# Mutating a minibinder against a DUF1033 family protein

The starting design is a 73-residue minibinder that lays its fifth strand along a strand of the target, a DUF1033 family protein from Bacillaceae.

Target: MILYQMKNLVQFIRRIRRCIFMASYSVIRMSGEAEPWWFFSDWEKDITEKMEFTNEKEAFEQFLALVRELSGEYKNRKQKKNTVAFWDEGEKVFCESCDDDLQIYHGLILMDGKDLKVFTNEEKQELQTVMENVVPR

Starting binder: QFEFTLGNHDVTVDVFPLDPKDPNGKEEVEITVPVLNRKTGSEIRFEKKVAVDNPEEALEMGEKMVKKVISIQ

Co-folded model of the target and the binder:
């Protein structure tokens, strides 16, 4: 009985710690039929990976590293504020109801809580440098 | 659940089934990887949803991903 109660307590404490994790910053990866900056009511359905950080600098560095990585993988990119879309024109999904192919976009978003992170001038410059200089493939 | 240490980082890789299994042989799971930097107190939580053949595959994916994230920091 005591060992069983201790196991349950340990599992309960682990669940509480997971719920109490108070991340302020998120780097979000998306994949879907729309660019990341639209934020349609169901936009979260397309999230493929989410990284939550307590530290702002770590979050920005991870975001920038992902922008660099994806800039090397995809031929096209476009930025709006703190979101970036990446795509190759040949990557499409057939939409049976449309009888047509839809473009797949790979998105990155950097959030500050529930809001889009506002970049400092230095952060804007670092992001611009990566967007302009990294060559696909 | 899989726990390990990488430098100053304490890492846990958790794999959770999302819905009833499909007899097609793949299972959708959520990989959650809480990371604590013992030196700075900084925390990271990585989350990803994948379809895998077995839970060991998901654990391996989680381990590879967190090593990549830590290497960037």
């Amino acid at each position: 009985m005591i060992l069983y109660q201790m196991k349950n307590l340990v599992q309960f404490i682990r669940r509480i710690r997971r719920c109490i994790f108070m991340a302020s910053y998120s780097v979000i990866r998306m994949s879907g039929e729309a660019e990341p900056w639209w934020f349609f009511s169901d936009w979260e359905k397309d999230i493929t990976e989410k990284m939550e950080f307590t530290n702002e600098k770590e979050a920005f560095e991870q975001f920038l590293a992902l922008v660099r990585e994806l800039s090397g993988e995809y031929k096209n990119r476009k930025q709006k504020k703190n979101t970036v879309a990446f795509w190759d024109e040949g990557e499409k999904v057939f939409c049976e109801s449309c009888d047509d192919d839809l473009q797949i976009y790979h998105g990155l978003i950097l959030m500050d809580g529930k809001d889009l992170k506002v970049f400092t001038n230095e952060e804007k410059q670092e992001l611009q440098t990566v967007m302009e200089n990294v060559v696909p493939r | 659940q899989f726990e390990f240490t990488l430098g100053n980082h304490d890492v846990t890789v958790d794999v959770f089934p999302l819905d009833p299994k499909d007899p097609n042989g793949k299972e959708e799971v959520e990989i959650t990887v809480p990371v604590l930097n013992r030196k700075t107190g900084s925390e990271i939580r990585f989350e990803k949803k994948v379809a895998v053949d077995n839970p060991e595959e998901a654990l391996e994916m989680g381990e590879k991903m967190v090593k990549k994230v830590i290497s960037i920091q």

Binder Glu43, Arg45 and Glu47 pair backbones with target Thr54, Glu52 and Lys50, while the binder's helix rests near target Glu58 and Gln62. All structures and binding outcomes here are computed, not measured. Mutations are in the binder, and each variant is compared with the baseline, the best design so far.

## Gln1 to Asn, Glu43 to Ala, Phe46 to Trp

Computed against the starting design, these mutations are positive for binding and become the baseline. Trp46 keeps phenylalanine's packing on target Glu49 and Met51 and adds a hydrogen bond to Glu49, which its ring NH makes possible. Ala43 gives up target Phe21 but retains the backbone bonds to Thr54, and Asn1 loses a hydrogen bond to target Arg14. The pose also shifts, so credit is hard to assign.

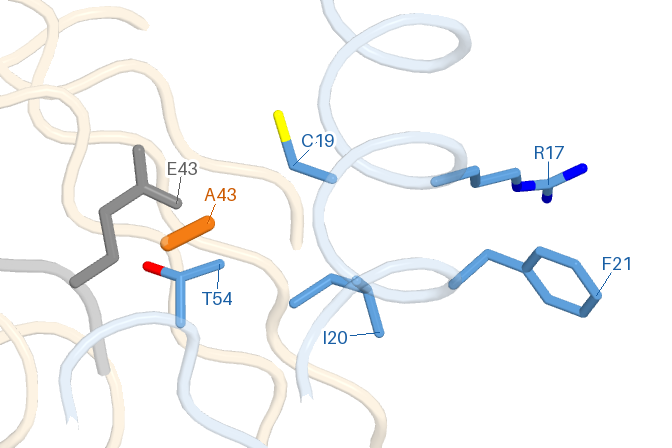
Glu43 to Ala near target Phe21 and Thr54, with the old side chain gray, the new one orange and target residues blue. Throughout, dashed lines are the polar contacts of just the one model drawn; the description keeps to bonds found in a majority of the models.

## Leu36 to Val, Lys48 to Tyr, Ile72 to Tyr

Think of this set as a large downgrade to predicted binding. No reliable pose emerges. In the baseline, Leu36 packs on target Ile16, Ile72 on target Glu58 and Gln62, and Lys48 forms a salt bridge with target Glu49, which tyrosine cannot replace.

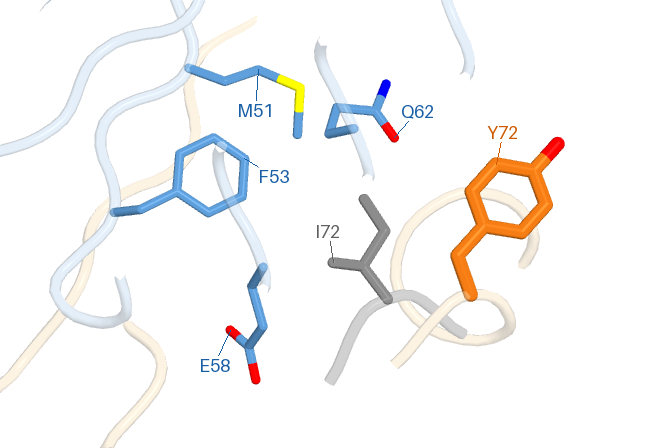
Ile72 to Tyr, overlaid on the earlier pose near target Glu58 and Gln62.

## Phe4 to Val, Ile72 to Asn

With these mutations, predicted binding comes out far weaker than the baseline's. Val4 loses the aromatic ring's packing on target Ile2 and Tyr4, while polar Asn72 leaves target Glu58 and only grazes Gln62. The binder shifts, breaking the Ser42 hydrogen bond and Lys48 salt bridge. Lost nonpolar surface is a plausible cause.

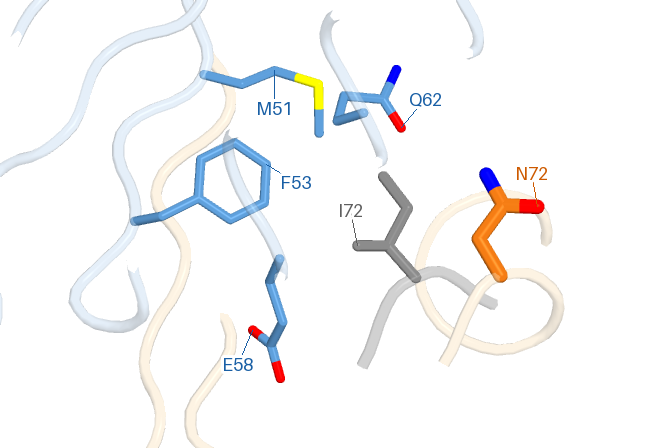
Ile72 to Asn near target Phe53, Glu58 and Gln62.

## Leu36 to Val, Ile44 to Ala

This pair gives a worse predicted binder. In a shifted pose, Val36 trades packing on target Ile16 for a faint touch of Arg17. Ala44 still meets target Phe53, but with less side chain to bury. Binder Ile72 gains target Met51 and Phe53, apparently without compensating.

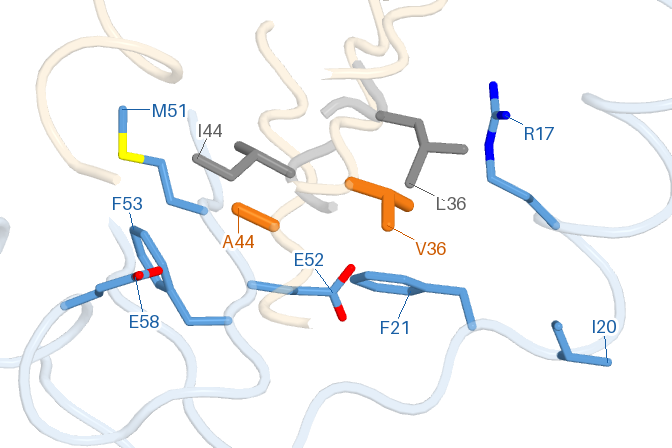
Ile44 to Ala and Leu36 to Val, with target Arg17, Ile20 and Phe53.

## Lys68 to Gln, Gln73 to Met

The computed effect is flat for binding, so the baseline stays. Position 68 loses a marginal contact with target Gln62, and position 73 only brushes target Glu58 either way. Binder Ile72 swaps target Glu58 for Phe53 as the pose moves.

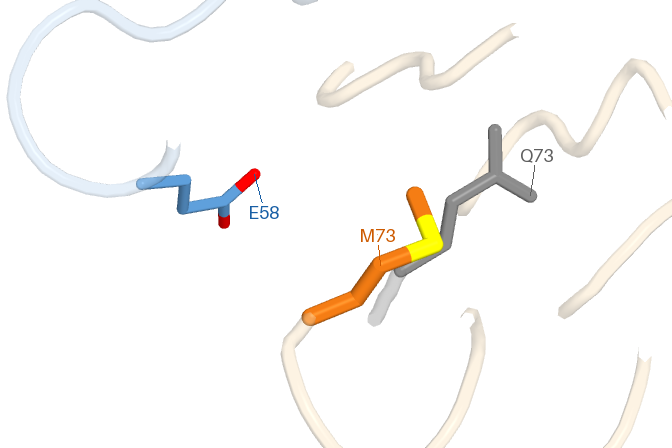
Gln73 to Met beside target Glu58.

## Glu3 to Gln, Arg38 to Tyr

Consider these neutral for predicted binding, although the pose shifts. Gln3 loses glutamate's slight contact with target Tyr4 and Leu9, and neither residue at loop position 38 engages the target steadily.

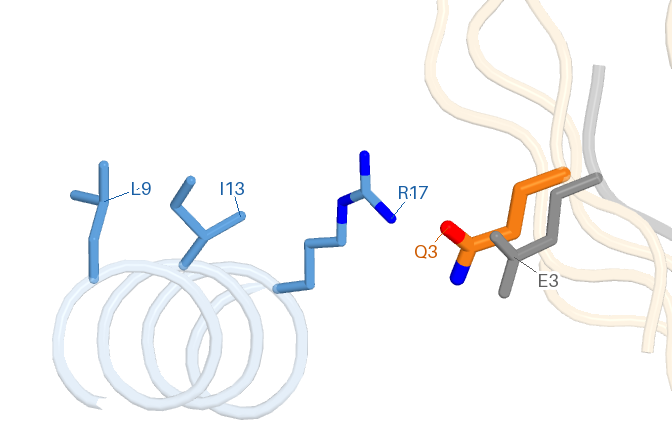
Glu3 to Gln near target Leu9, Ile13 and Arg17.

## Arg45 to Glu, Ile72 to His

With this pair, modelled binding is much weaker than the baseline's. Arg45 packs on target Ile20 and forms a salt bridge with Glu52. Glu45 keeps only the backbone pairing and puts like charges together, which probably hurts. His72 also loses isoleucine's contacts in the altered pose, so either mutation could be responsible.

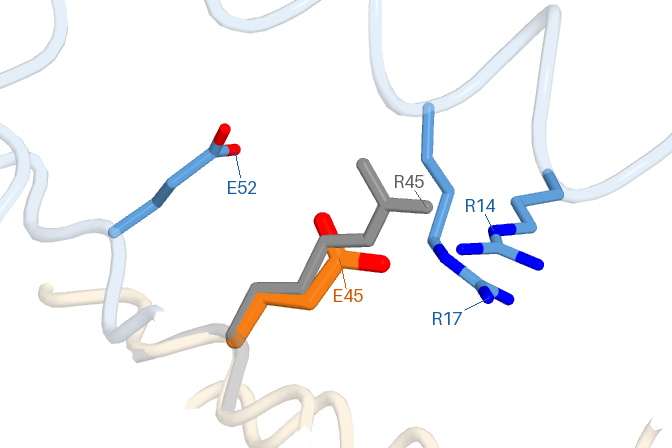
Arg45 to Glu near target Arg17 and Glu52, with the old binder overlaid on the new pose.

## Glu3 to Asp, Gln73 to Arg

The prediction here is a far worse binder. Asp3 has no steady contact and Arg73 skims target Glu58 as glutamine does, small changes that explain little. More telling may be the shifted pose, which takes binder Ile72 off target Glu58 and Gln62.

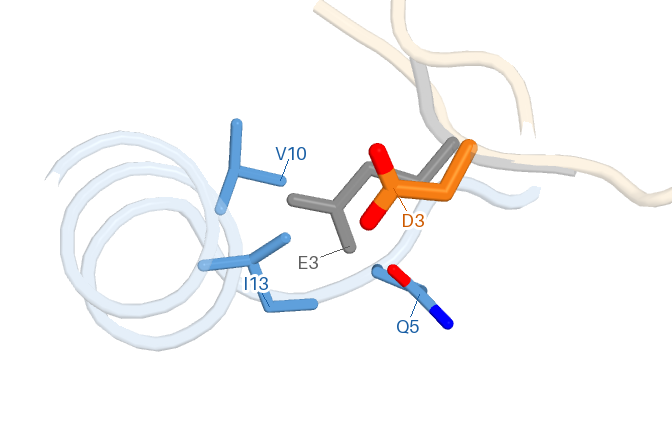
Glu3 to Asp near target Gln5, Val10 and Ile13, with the old binder overlaid on the new pose.

## Glu3 to Val, Phe4 to Trp, Ile72 to Tyr

Computed against the baseline, the trio is negative for binding. Val3 gains packing on target Leu9 and Phe12, but Trp4 moves from target Ile2 and Tyr4 to Met1 and Leu3, and Tyr72 keeps Gln62 while losing Glu58. The bulkier rings may fit poorly enough to mask a useful valine.

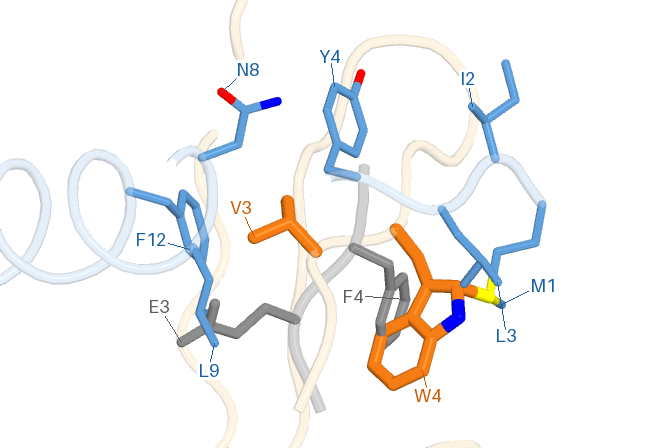
Glu3 to Val and Phe4 to Trp, with target Met1, Leu3, Leu9 and Phe12.

## Glu3 to Trp, Lys48 to Leu

Read these as a steep downgrade to expected binding, with no dependable pose. Leu48 cannot make lysine's salt bridge to target Glu49, and tryptophan may be too large where Glu3 grazes target Tyr4 and Leu9.

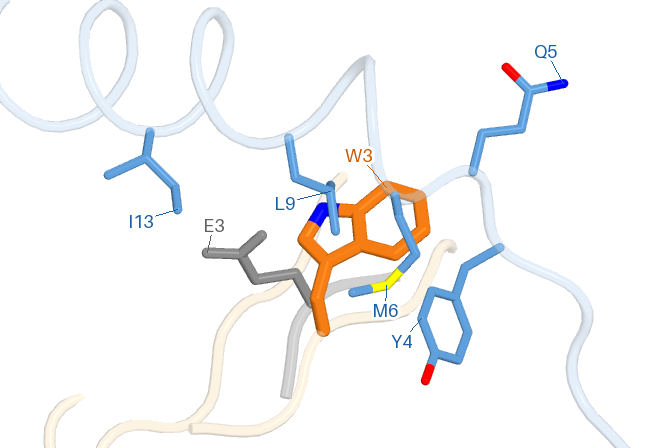
Glu3 to Trp, overlaid on the earlier pose near target Tyr4, Leu9 and Ile13.

## Asp10 to Gln, Lys49 to Ala

With these mutations, predicted binding falls far below the baseline, and the binder finds no convincing placement. Asp10 ordinarily packs on target Phe12, while Lys49 bonds to the backbones of target Ile47 and Thr48. Alanine could still pair backbones, so the contacts only partly explain the loss.

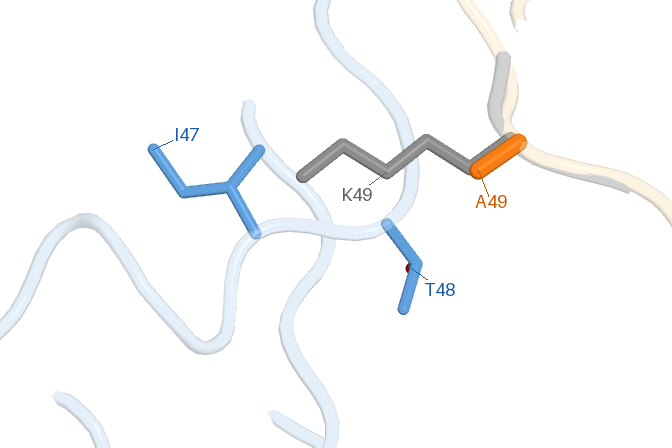
Lys49 to Ala, overlaid on the earlier pose near target Ile47 and Thr48.

## Leu6 to Ile, Arg45 to His

Here there is no real change in predicted binding. Ile6 loses leucine's packing on target Ile2. His45 gives up target Ile20 and the Glu52 salt bridge but preserves the backbone pairing. That bridge therefore looks dispensable, and any harm from Glu45 more likely comes from repulsion.

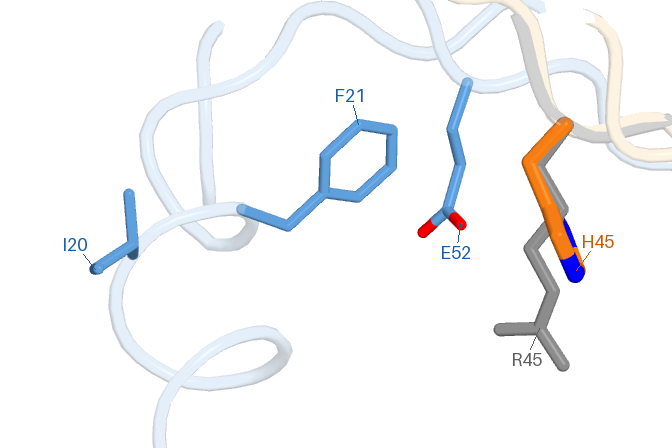
Arg45 to His near target Ile20, Phe21 and Glu52.

## Phe4 to Ile, Ile44 to Phe

The computed result is strongly negative for binding. Ile4, like valine, loses target Ile2 and Tyr4. Phe44 still packs on target Phe53, but the pose shifts, binder Ser42 releases target Glu58, and binder Ile72 loses its packing. The larger ring may be pushing the surfaces apart.

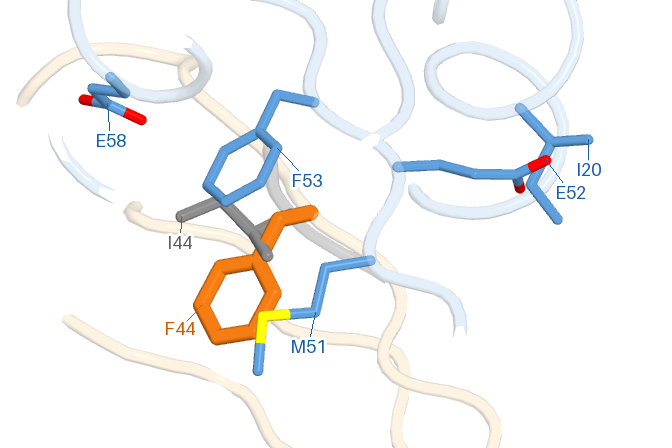
Ile44 to Phe near target Met51, Phe53 and Glu58.

## Ala43 to Asn, Arg45 to Trp

Think of these as a major downgrade to modelled binding, leaving no trustworthy pose. Both positions pair backbones with the target strand, at Thr54 and Glu52. Asparagine's low strand preference or tryptophan's bulk might disturb that pairing.

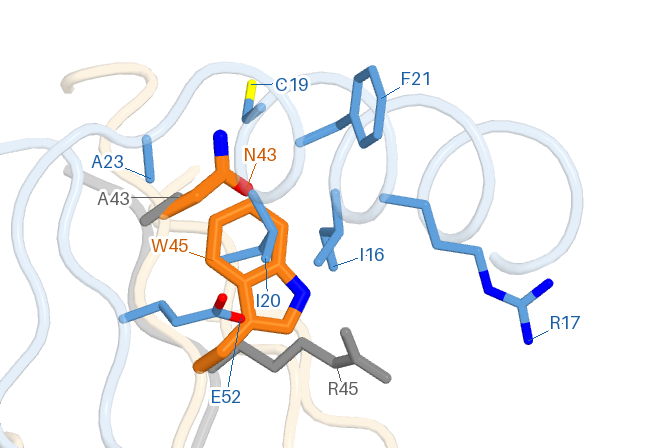
Arg45 to Trp and Ala43 to Asn, overlaid on the earlier pose near target Ile20, Phe21 and Glu52.

## Val11 to Ala, Val29 to Phe

With this pair, predicted binding comes out stronger, and the variant becomes the baseline. Neither strand position contacts the target steadily before or after, and binder Trp46 even loses its packing on target Glu49. The contacts do not explain the gain, which might arise within the binder's fold.

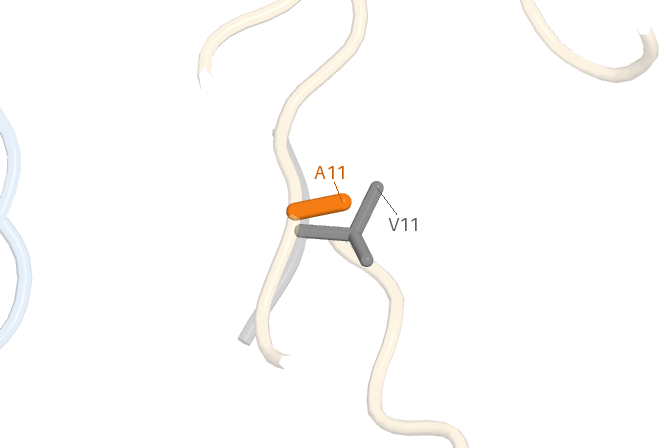
Val11 to Ala, with no target residue close enough to draw.

## Glu3 to Val, Thr12 to Ser

These give a better predicted binder and are carried forward. Where Glu3 hardly reaches target Leu9, Val3 packs on Tyr4, Leu9 and Phe12, a greasy patch that should suit a small hydrophobic residue. Ser12 also meets target Phe12, where threonine has no steady contact, so both loop mutations may contribute.

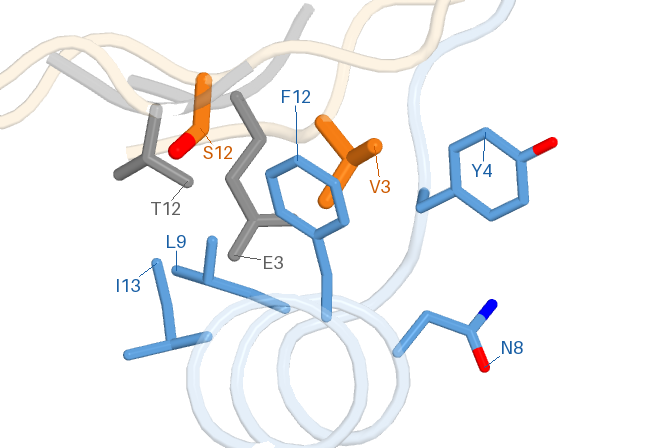
Glu3 to Val and Thr12 to Ser, with target Tyr4, Leu9 and Phe12.

## Ile44 to Lys, Ile72 to Val

Computed against the updated baseline, these are sharply negative for binding. Lys44 still packs on target Phe53 but brings a charge to a hydrophobic spot, which is probably costly. Val72 keeps target Gln62 and exchanges Glu58 for Met51 and Phe53.

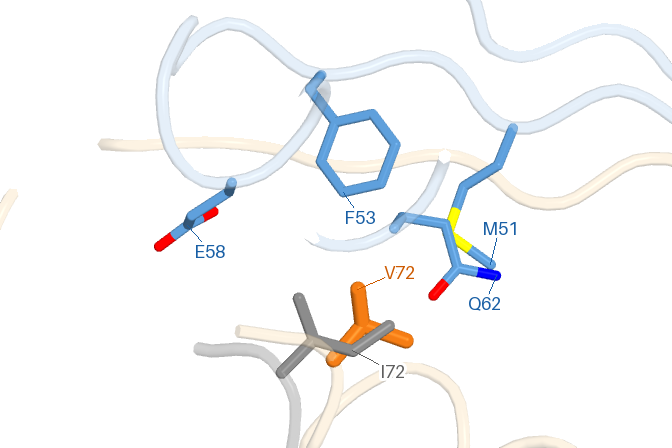
Ile72 to Val near target Met51, Phe53, Glu58 and Gln62.

## The resulting design

The best design combines Gln1 to Asn, Glu3 to Val, Val11 to Ala, Thr12 to Ser, Val29 to Phe, Glu43 to Ala and Phe46 to Trp. It is predicted to bind far better than the start, with a confidently modelled interface.

Final binder: NFVFTLGNHDASVDVFPLDPKDPNGKEEFEITVPVLNRKTGSAIRWEKKVAVDNPEEALEMGEKMVKKVISIQ

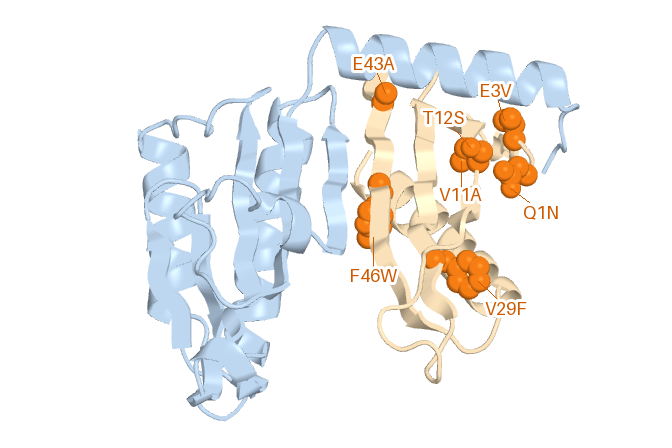
The final complex, with the target pale blue, the binder pale orange and side chains that differ from the start as orange spheres.

## What this target wants

The predictions favor a binder strand, positions 43 to 49, paired with target Thr48 to Thr54. Along it they favor a small residue at 43, isoleucine at 44 against target Phe53, tryptophan at 46 by target Glu49 and Met51, and lysine at 48 for target Glu49. Arginine or histidine works at 45. On the flanks, they favor Ile72 against target Glu58 and Gln62, and Val3 and Ser12 around target Phe12.

They argue against an acid at 45 facing target Glu52, against losing the charge at 48, and against replacing Phe4, Ile44 or Ile72, since every variant that does so is predicted to bind worse. All mutations come in groups, so these preferences are inferences rather than isolated effects.